# An antibody Fv against a Vibrio ANR family regulator

The starting design was an antibody Fv, a heavy and a light variable domain, set against an ANR family transcriptional regulator from Vibrio. All structures and effects described here were computed, not measured.

Starting design: VH: QITLKESGPTLVKPTQTLTLTCTFSGFSFSSGTMVVSWIRQPPGKALEWLASIFYADIKLYNPSLKSRLTVTKDTSKNQVVLTMTNMDPVDTATYYCARWGFNDRAYWGQGTLVTVSS VL: DIQMTQSPSSLSTSVGDRVTITCRASQDVRKLLAWYQQKPGKAPKLLIYDANRLQSGVASRFSGSGSGTDFTFTISSLQPEDVATYFCQQSFYEPLTFGQGTKLEIK

Target, possibly one domain of the protein: MNFSYLKSASIACELEKQHDWSEACEAWQSAFALAKEGSPQAHWAHARFEFCLGRVRSRRQCPVLKKQDMWHKRRVSG

A model of the two together, with the target as the first chain:
Amino acid sequence: MNFSYLKSASIACELEKQHDWSEACEAWQSAFALAKEGSPQAHWAHARFEFCLGRVRSRRQCPVLKKQDMWHKRRVSG
Amino acid sequence: QITLKESGPTLVKPTQTLTLTCTFSGFSFSSGTMVVSWIRQPPGKALEWLASIFYADIKLYNPSLKSRLTVTKDTSKNQVVLTMTNMDPVDTATYYCARWGFNDRAYWGQGTLVTVSS
Amino acid sequence: DIQMTQSPSSLSTSVGDRVTITCRASQDVRKLLAWYQQKPGKAPKLLIYDANRLQSGVASRFSGSGSGTDFTFTISSLQPEDVATYFCQQSFYEPLTFGQGTKLEIK
Repeated sequence: MNFSYLKSASIACELEKQHDWSEACEAWQSAFALAKEGSPQAHWAHARFEFCLGRVRSRRQCPVLKKQDMWHKRRVSG
Repeated sequence: QITLKESGPTLVKPTQTLTLTCTFSGFSFSSGTMVVSWIRQPPGKALEWLASIFYADIKLYNPSLKSRLTVTKDTSKNQVVLTMTNMDPVDTATYYCARWGFNDRAYWGQGTLVTVSS
Repeated sequence: DIQMTQSPSSLSTSVGDRVTITCRASQDVRKLLAWYQQKPGKAPKLLIYDANRLQSGVASRFSGSGSGTDFTFTISSLQPEDVATYFCQQSFYEPLTFGQGTKLEIK
């Protein structure tokens, strides 16, 4: 087990729990760089990085716009 | 204020088991602590890492001492406990606990001198 | 195990002088190297982490540099309160290992 990886991954997990997605991305990148290439730790860190990056890139959509779109599509039958 | 304090016996006899407790305050184990480590320093010598316990209960041990060491935590008491079996006079040292939190700031306890002699 | 070797083992110099201490790791530790100050009877105090980052509350006269295997710790202008022993420590891979220390004194 790699001490430096565990430290970075622990930080990243805590940042995920706090929904600090941008900082979590950075911490997972650091964890990935510390893991051995091809290791399960490297694969996990990469997967968590991609998950957090998706959260950063997703813009919080306005609930009114999304609700209106869903209502129009679903209410057409009724 | 983050504080750590080591407690336990200051004198043990050879072959006995040492149990040391690190009690901390000013941070929560559930959200603030990444890792707590035990480090010792024989008089006049370099520091030697013994063990670390992560909040996720991952435990790491110095390979040269692993068969003699156990580290555990009690989050309800804000405590980390080190057990070291089969003590020998060469284990005479000041024992420290140290903590790294979320913000990567390192905090050390004051240390406790443990003397191993007949 | 990653062995940390410090140089020099002791140093005596004057207030106001620049102090340089080196630390060599037996294998690559990236930038995961810390510098500590320890005064007699006291716990180590973290000064520098990640090779070159100053810990909160530490005076700016302290600095660090390096990566991989060769690291340098500098006090830009020695003050009387800087009399202590200084240690490097790597945190890349277990076991975590420390340098043997450099004892700094004032002439």

Numbering runs sequentially along each chain, not by an antibody scheme. The light chain's third binding loop, CDR-L3, held target residues M1 to S4 and reached target L34. Heavy F54, I58 and L60 gathered around target L6, while heavy M34 and F102 lay farther along the same helix, between target S10 and L15. Heavy D104 formed a salt bridge with target K7.

Round 1. The light F92P variant lost much of its predicted affinity. Light F92 had rested against target L34 and hydrogen-bonded to target S4 through its backbone. Proline lacks an amide hydrogen and restricts the backbone, which may have spoiled that pairing, although the variant could not be placed reliably. The starting design remained the working design.

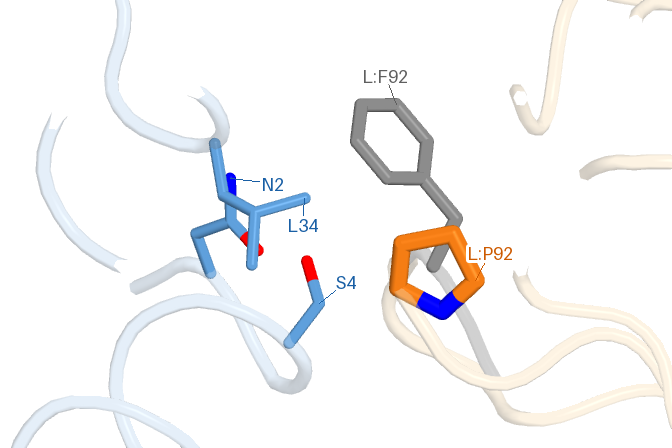
Light F92P is overlaid on the earlier pose near target N2, S4 and L34, with the old side chain gray, the new one orange and target residues blue. These views use one predicted model apiece and draw its polar contacts as dashes; some don't hold up in repeat predictions, and the text doesn't count them.

Round 2. Light F92Y with light Y93F was worth a look, because the pair impaired predicted binding. One ring gained a hydroxyl near target L34, while the other, previously against target M1 and N2, lost one. No dependable pose emerged to show which mattered, and neither change was kept.

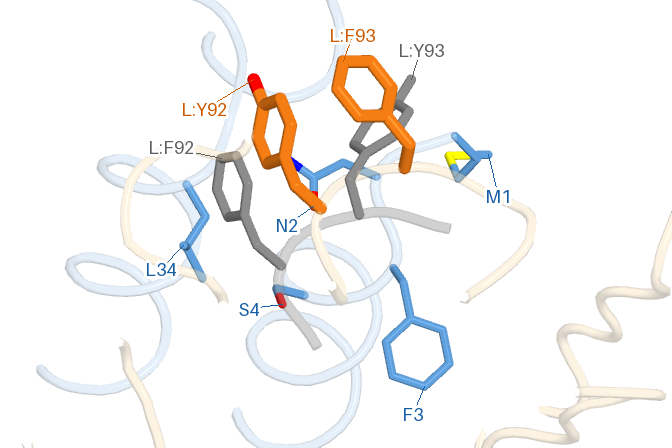
Light F92Y and Y93F are shown with target M1, N2, F3, S4 and L34.

Round 3. The variant with heavy I58L and light E94T was predicted to bind the target better. Heavy L58 touched target L6, as isoleucine had. Light E94 had hydrogen-bonded to the backbone of target F3; threonine instead packed against F3 and bonded to the target M1 backbone through both its hydroxyl and its own backbone. A short polar side chain may suit this close approach, though the two changes were not separated here. Heavy F102 lost contact with target E14, and light S91 with target F3. Both changes entered the working design.

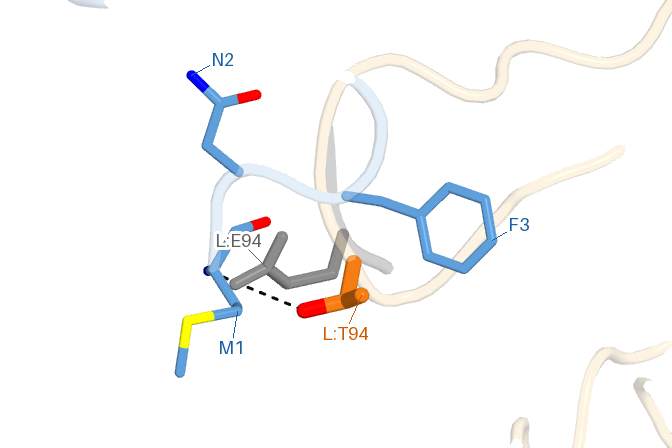
Light E94T is shown with target M1, N2 and F3.

Round 4. The heavy F102I variant roughly kept its predicted affinity. Heavy F102 now lay against target I11, and isoleucine did the same, suggesting that this contact did not need a ring. The change was not adopted.

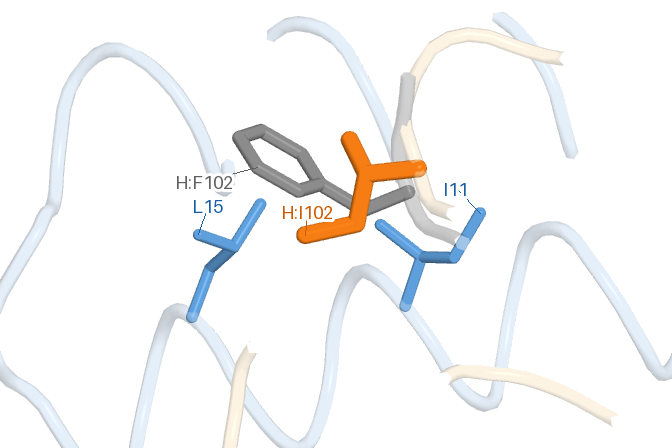
Heavy F102I appears beside target I11 and L15.

Round 5. Light T94E deserved a look, because it greatly impaired modelled binding. Restoring glutamate removed the hydroxyl that had bonded to target M1 and left no trustworthy pose. This single reversal showed that threonine mattered to the prediction, at least alongside heavy L58. Light T94 stayed.

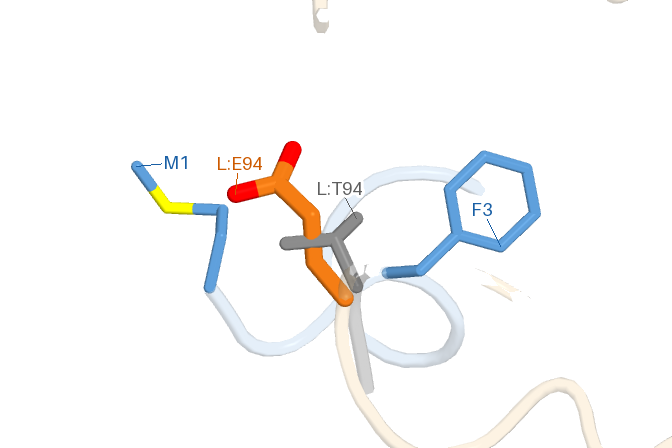
Light T94E is overlaid on the earlier pose beside target M1 and F3.

Round 6. The variant with light Y93L and T94I was predicted to bind worse. Light L93 still touched target N2 but no longer M1. Light I94 preserved the packing and the backbone pairing but, lacking a hydroxyl, lost the second hydrogen bond to target M1. Either loss could have contributed, and both changes were dropped.

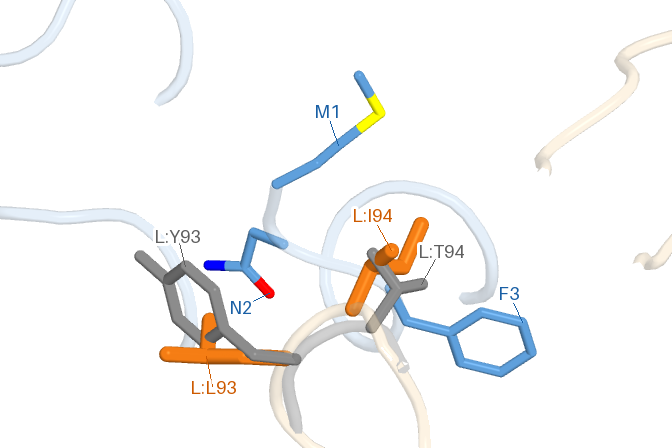
Light T94I and Y93L are shown with target M1, N2 and F3.

Round 7. The heavy F102R variant gained predicted affinity. Where phenylalanine had packed against target I11, arginine only brushed target K7, I11, L15 and Q18, so its own contacts explained little. Elsewhere, heavy V35 met target K7, and the backbones of heavy G101 and N103 hydrogen-bonded to that lysine. Arginine may have favored a different shape of this loop, CDR-H3. It joined the working design.

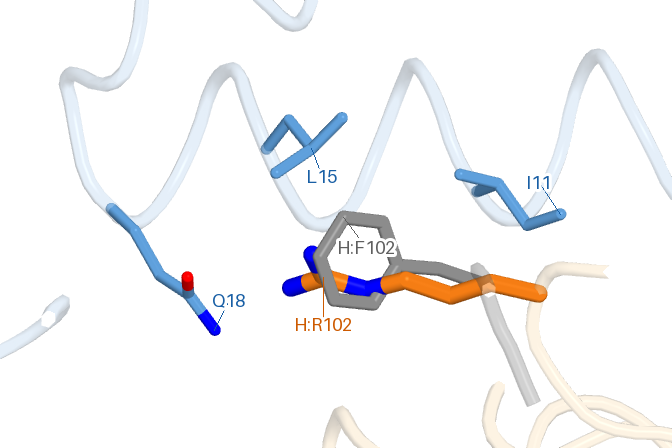
Heavy F102R appears with target I11, L15 and Q18.

Round 8. Heavy S52N with light Y93Q merited attention, because the pair weakened predicted binding. Heavy position 52 only grazed target F3 with either side chain, while glutamine made faint contact where light Y93 had lain against target M1 and N2. New packing appeared at target F3 and S10, but heavy D104 lost its salt bridge and light T94 its packing against target M1. The losses perhaps outweighed the gains, and neither change was retained.

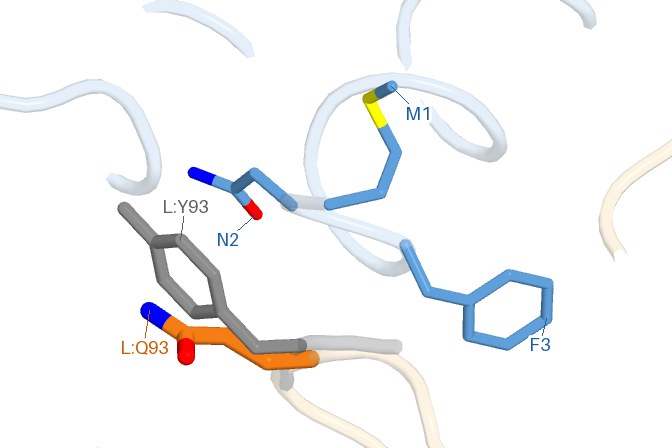
Light Y93Q is shown with target M1, N2 and F3.

Round 9. The variant with heavy F54Y and light R30M was predicted to bind far worse. Heavy F54 had nestled among target F3, L6 and K7, where an added hydroxyl might fit poorly. Light R30 had donated a hydrogen bond to the target A33 backbone, which methionine's side chain cannot do. Without a reliable pose, both explanations remained guesses. The working design stood.

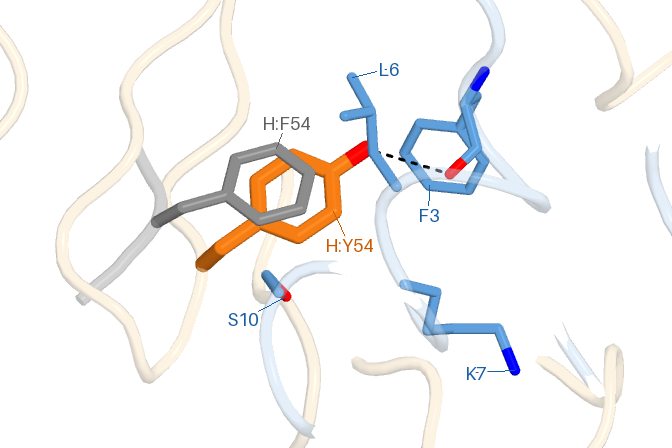
Heavy F54Y appears among target F3, L6, K7 and S10.

Round 10. The variant with heavy M34V and light F92Y gained predicted affinity. Valine preserved methionine's contact with target I11. Light Y92 kept the backbone bonds to target F3 and S4, and added packing against target L34 and a hydroxyl bond to its backbone. Light Y93 also reached target K36. That extra anchoring was a plausible benefit, but light F92Y had been in round 2's weaker pair, so it could not take sole credit. Both changes were carried forward.

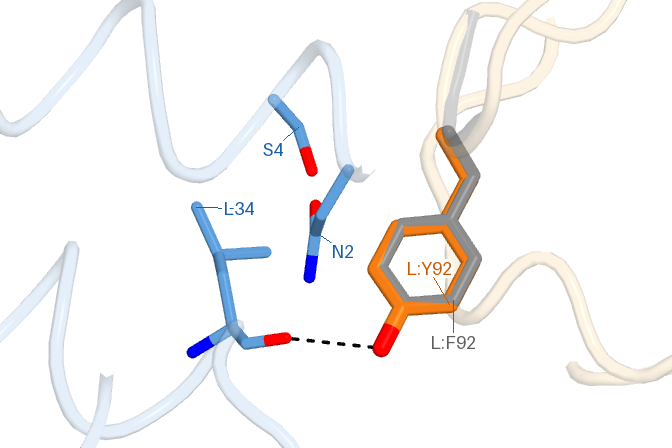
Light F92Y is shown with target N2, S4 and L34.

Round 11. Heavy R102F with light Y92F was worth examining, because the pair sharply impaired predicted binding. Heavy R102 had by now settled against target I11; phenylalanine touched both I11 and E14, but heavy W100, G101 and N103 lost their contacts with target K7. Light F92 kept its backbone bonds but released target L34. The cost could not be divided between the reversals, and neither was kept.

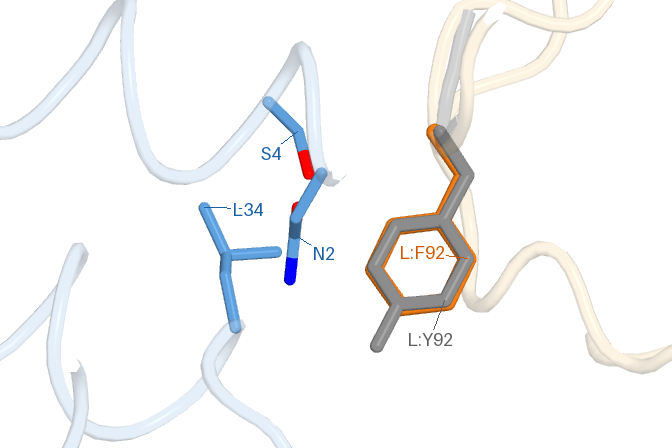
Light Y92F is shown with target N2, S4 and L34.

Round 12. The variant with heavy W100P and light Y93H bound far worse in the prediction. Proline scarcely reached target K7, against which tryptophan had packed, and heavy N103 lost its bond to that lysine. Light H93 retained contact with target M1 and N2 and added a bond to the M1 backbone, but lost target K36. Proline may have distorted CDR-H3, though it was not tested alone. Both changes were discarded.

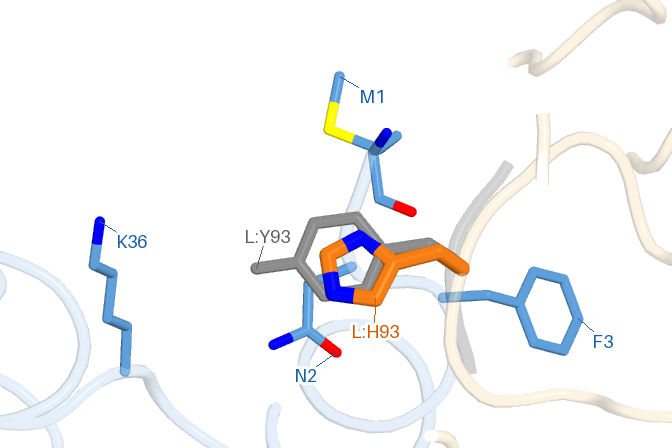
Light Y93H appears with target M1, N2, F3 and K36.

Round 13. The heavy T33V variant kept about the same predicted affinity. Neither residue made lasting contact with the target, which probably explained why exchanging a hydroxyl for a methyl group mattered little. Heavy T33 stayed.

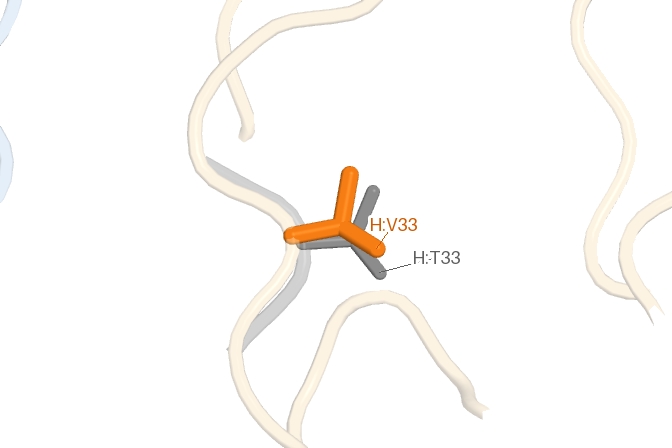
Heavy T33V is shown with no target residue near enough to draw.

Round 14. Heavy W100D was worth a look, because it impaired computed binding. Aspartate still packed against target K7 and added a salt bridge to it, but heavy D104 lost its own. Light Y93 also left target K36, while light L32 met target L34. The variant seemingly traded one charge pair for another while giving up a broad aromatic surface. Heavy W100 stayed.

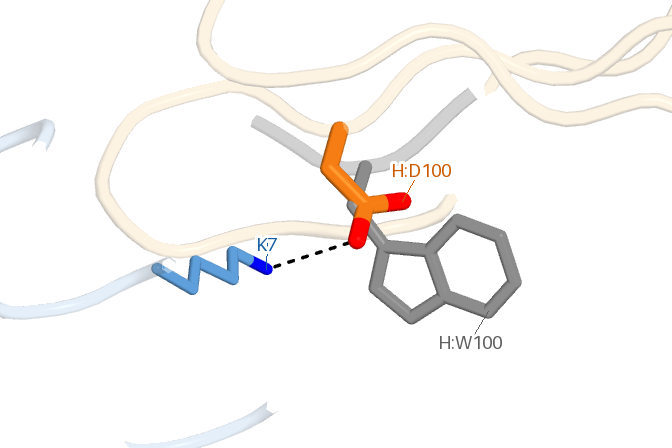
Heavy W100D appears beside target K7.

Round 15. The variant with heavy Y55N and light Y92I was predicted to bind worse. Asparagine only skimmed target E14, where heavy Y55 had rested. Light I92 kept the backbone bonds but lost both interactions with target L34, and nearby light-chain packing against target M1, S4 and K36 disappeared. Both replacements may have lacked tyrosine's reach, and neither was adopted.

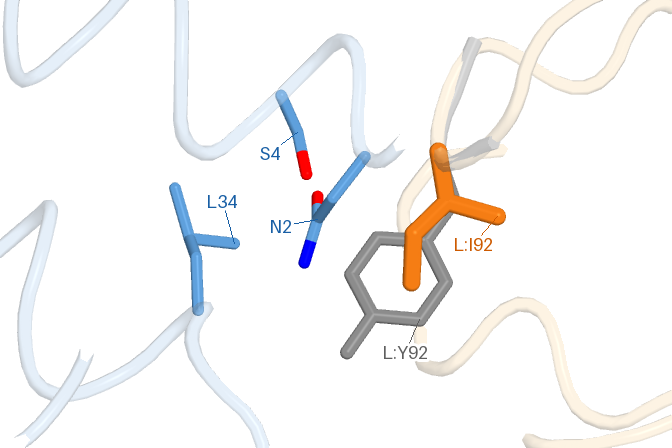
Light Y92I is shown with target N2, S4 and L34.

Round 16. The light L32V variant was predicted to bind about as well. Valine touched target S4, as leucine had. Target K7 gained a contact with heavy V34 but lost those with heavy W100, G101 and N103. That these losses cost little cautioned against explaining rounds 7 and 11 by those contacts alone. The change was not kept.

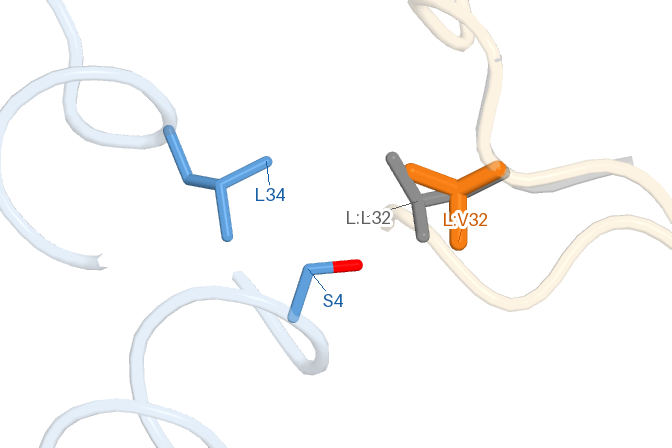
Light L32V appears with target S4 and L34.

The best design overall was the working design from round 10, carrying heavy M34V, I58L and F102R with light F92Y and E94T. It was predicted to bind far better than the start, with moderate confidence in its modelled interface.

Final design: VH: QITLKESGPTLVKPTQTLTLTCTFSGFSFSSGTVVVSWIRQPPGKALEWLASIFYADLKLYNPSLKSRLTVTKDTSKNQVVLTMTNMDPVDTATYYCARWGRNDRAYWGQGTLVTVSS VL: DIQMTQSPSSLSTSVGDRVTITCRASQDVRKLLAWYQQKPGKAPKLLIYDANRLQSGVASRFSGSGSGTDFTFTISSLQPEDVATYFCQQSYYTPLTFGQGTKLEIK

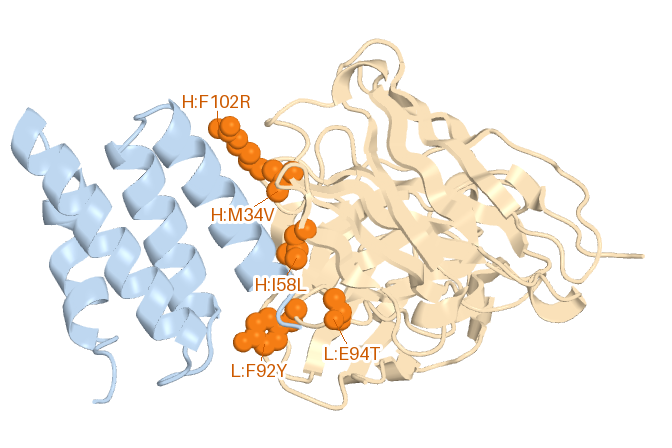
The whole final complex is shown with the target pale blue, the binder pale orange and side chains that differ from the start as orange spheres.

The predictions favored a binder that paired light CDR-L3 with the backbone of target M1 to S4. The clearest preference there was threonine over glutamate at light 94. Tyrosines at light 92 and 93 extended the interface to target L34 and K36, although their support came from paired changes. Heavy F54, L58 and L60 and light L96 supplied hydrophobic cover for target M1, F3 and L6.

Around target K7 and I11, the predictions favored tryptophan over aspartate at heavy 100 and arginine over hydrophobic residues at heavy 102, with heavy D104 providing the salt bridge. They argued against proline at light 92 and, less directly, against proline at heavy 100 or replacing the interface tyrosines with smaller side chains.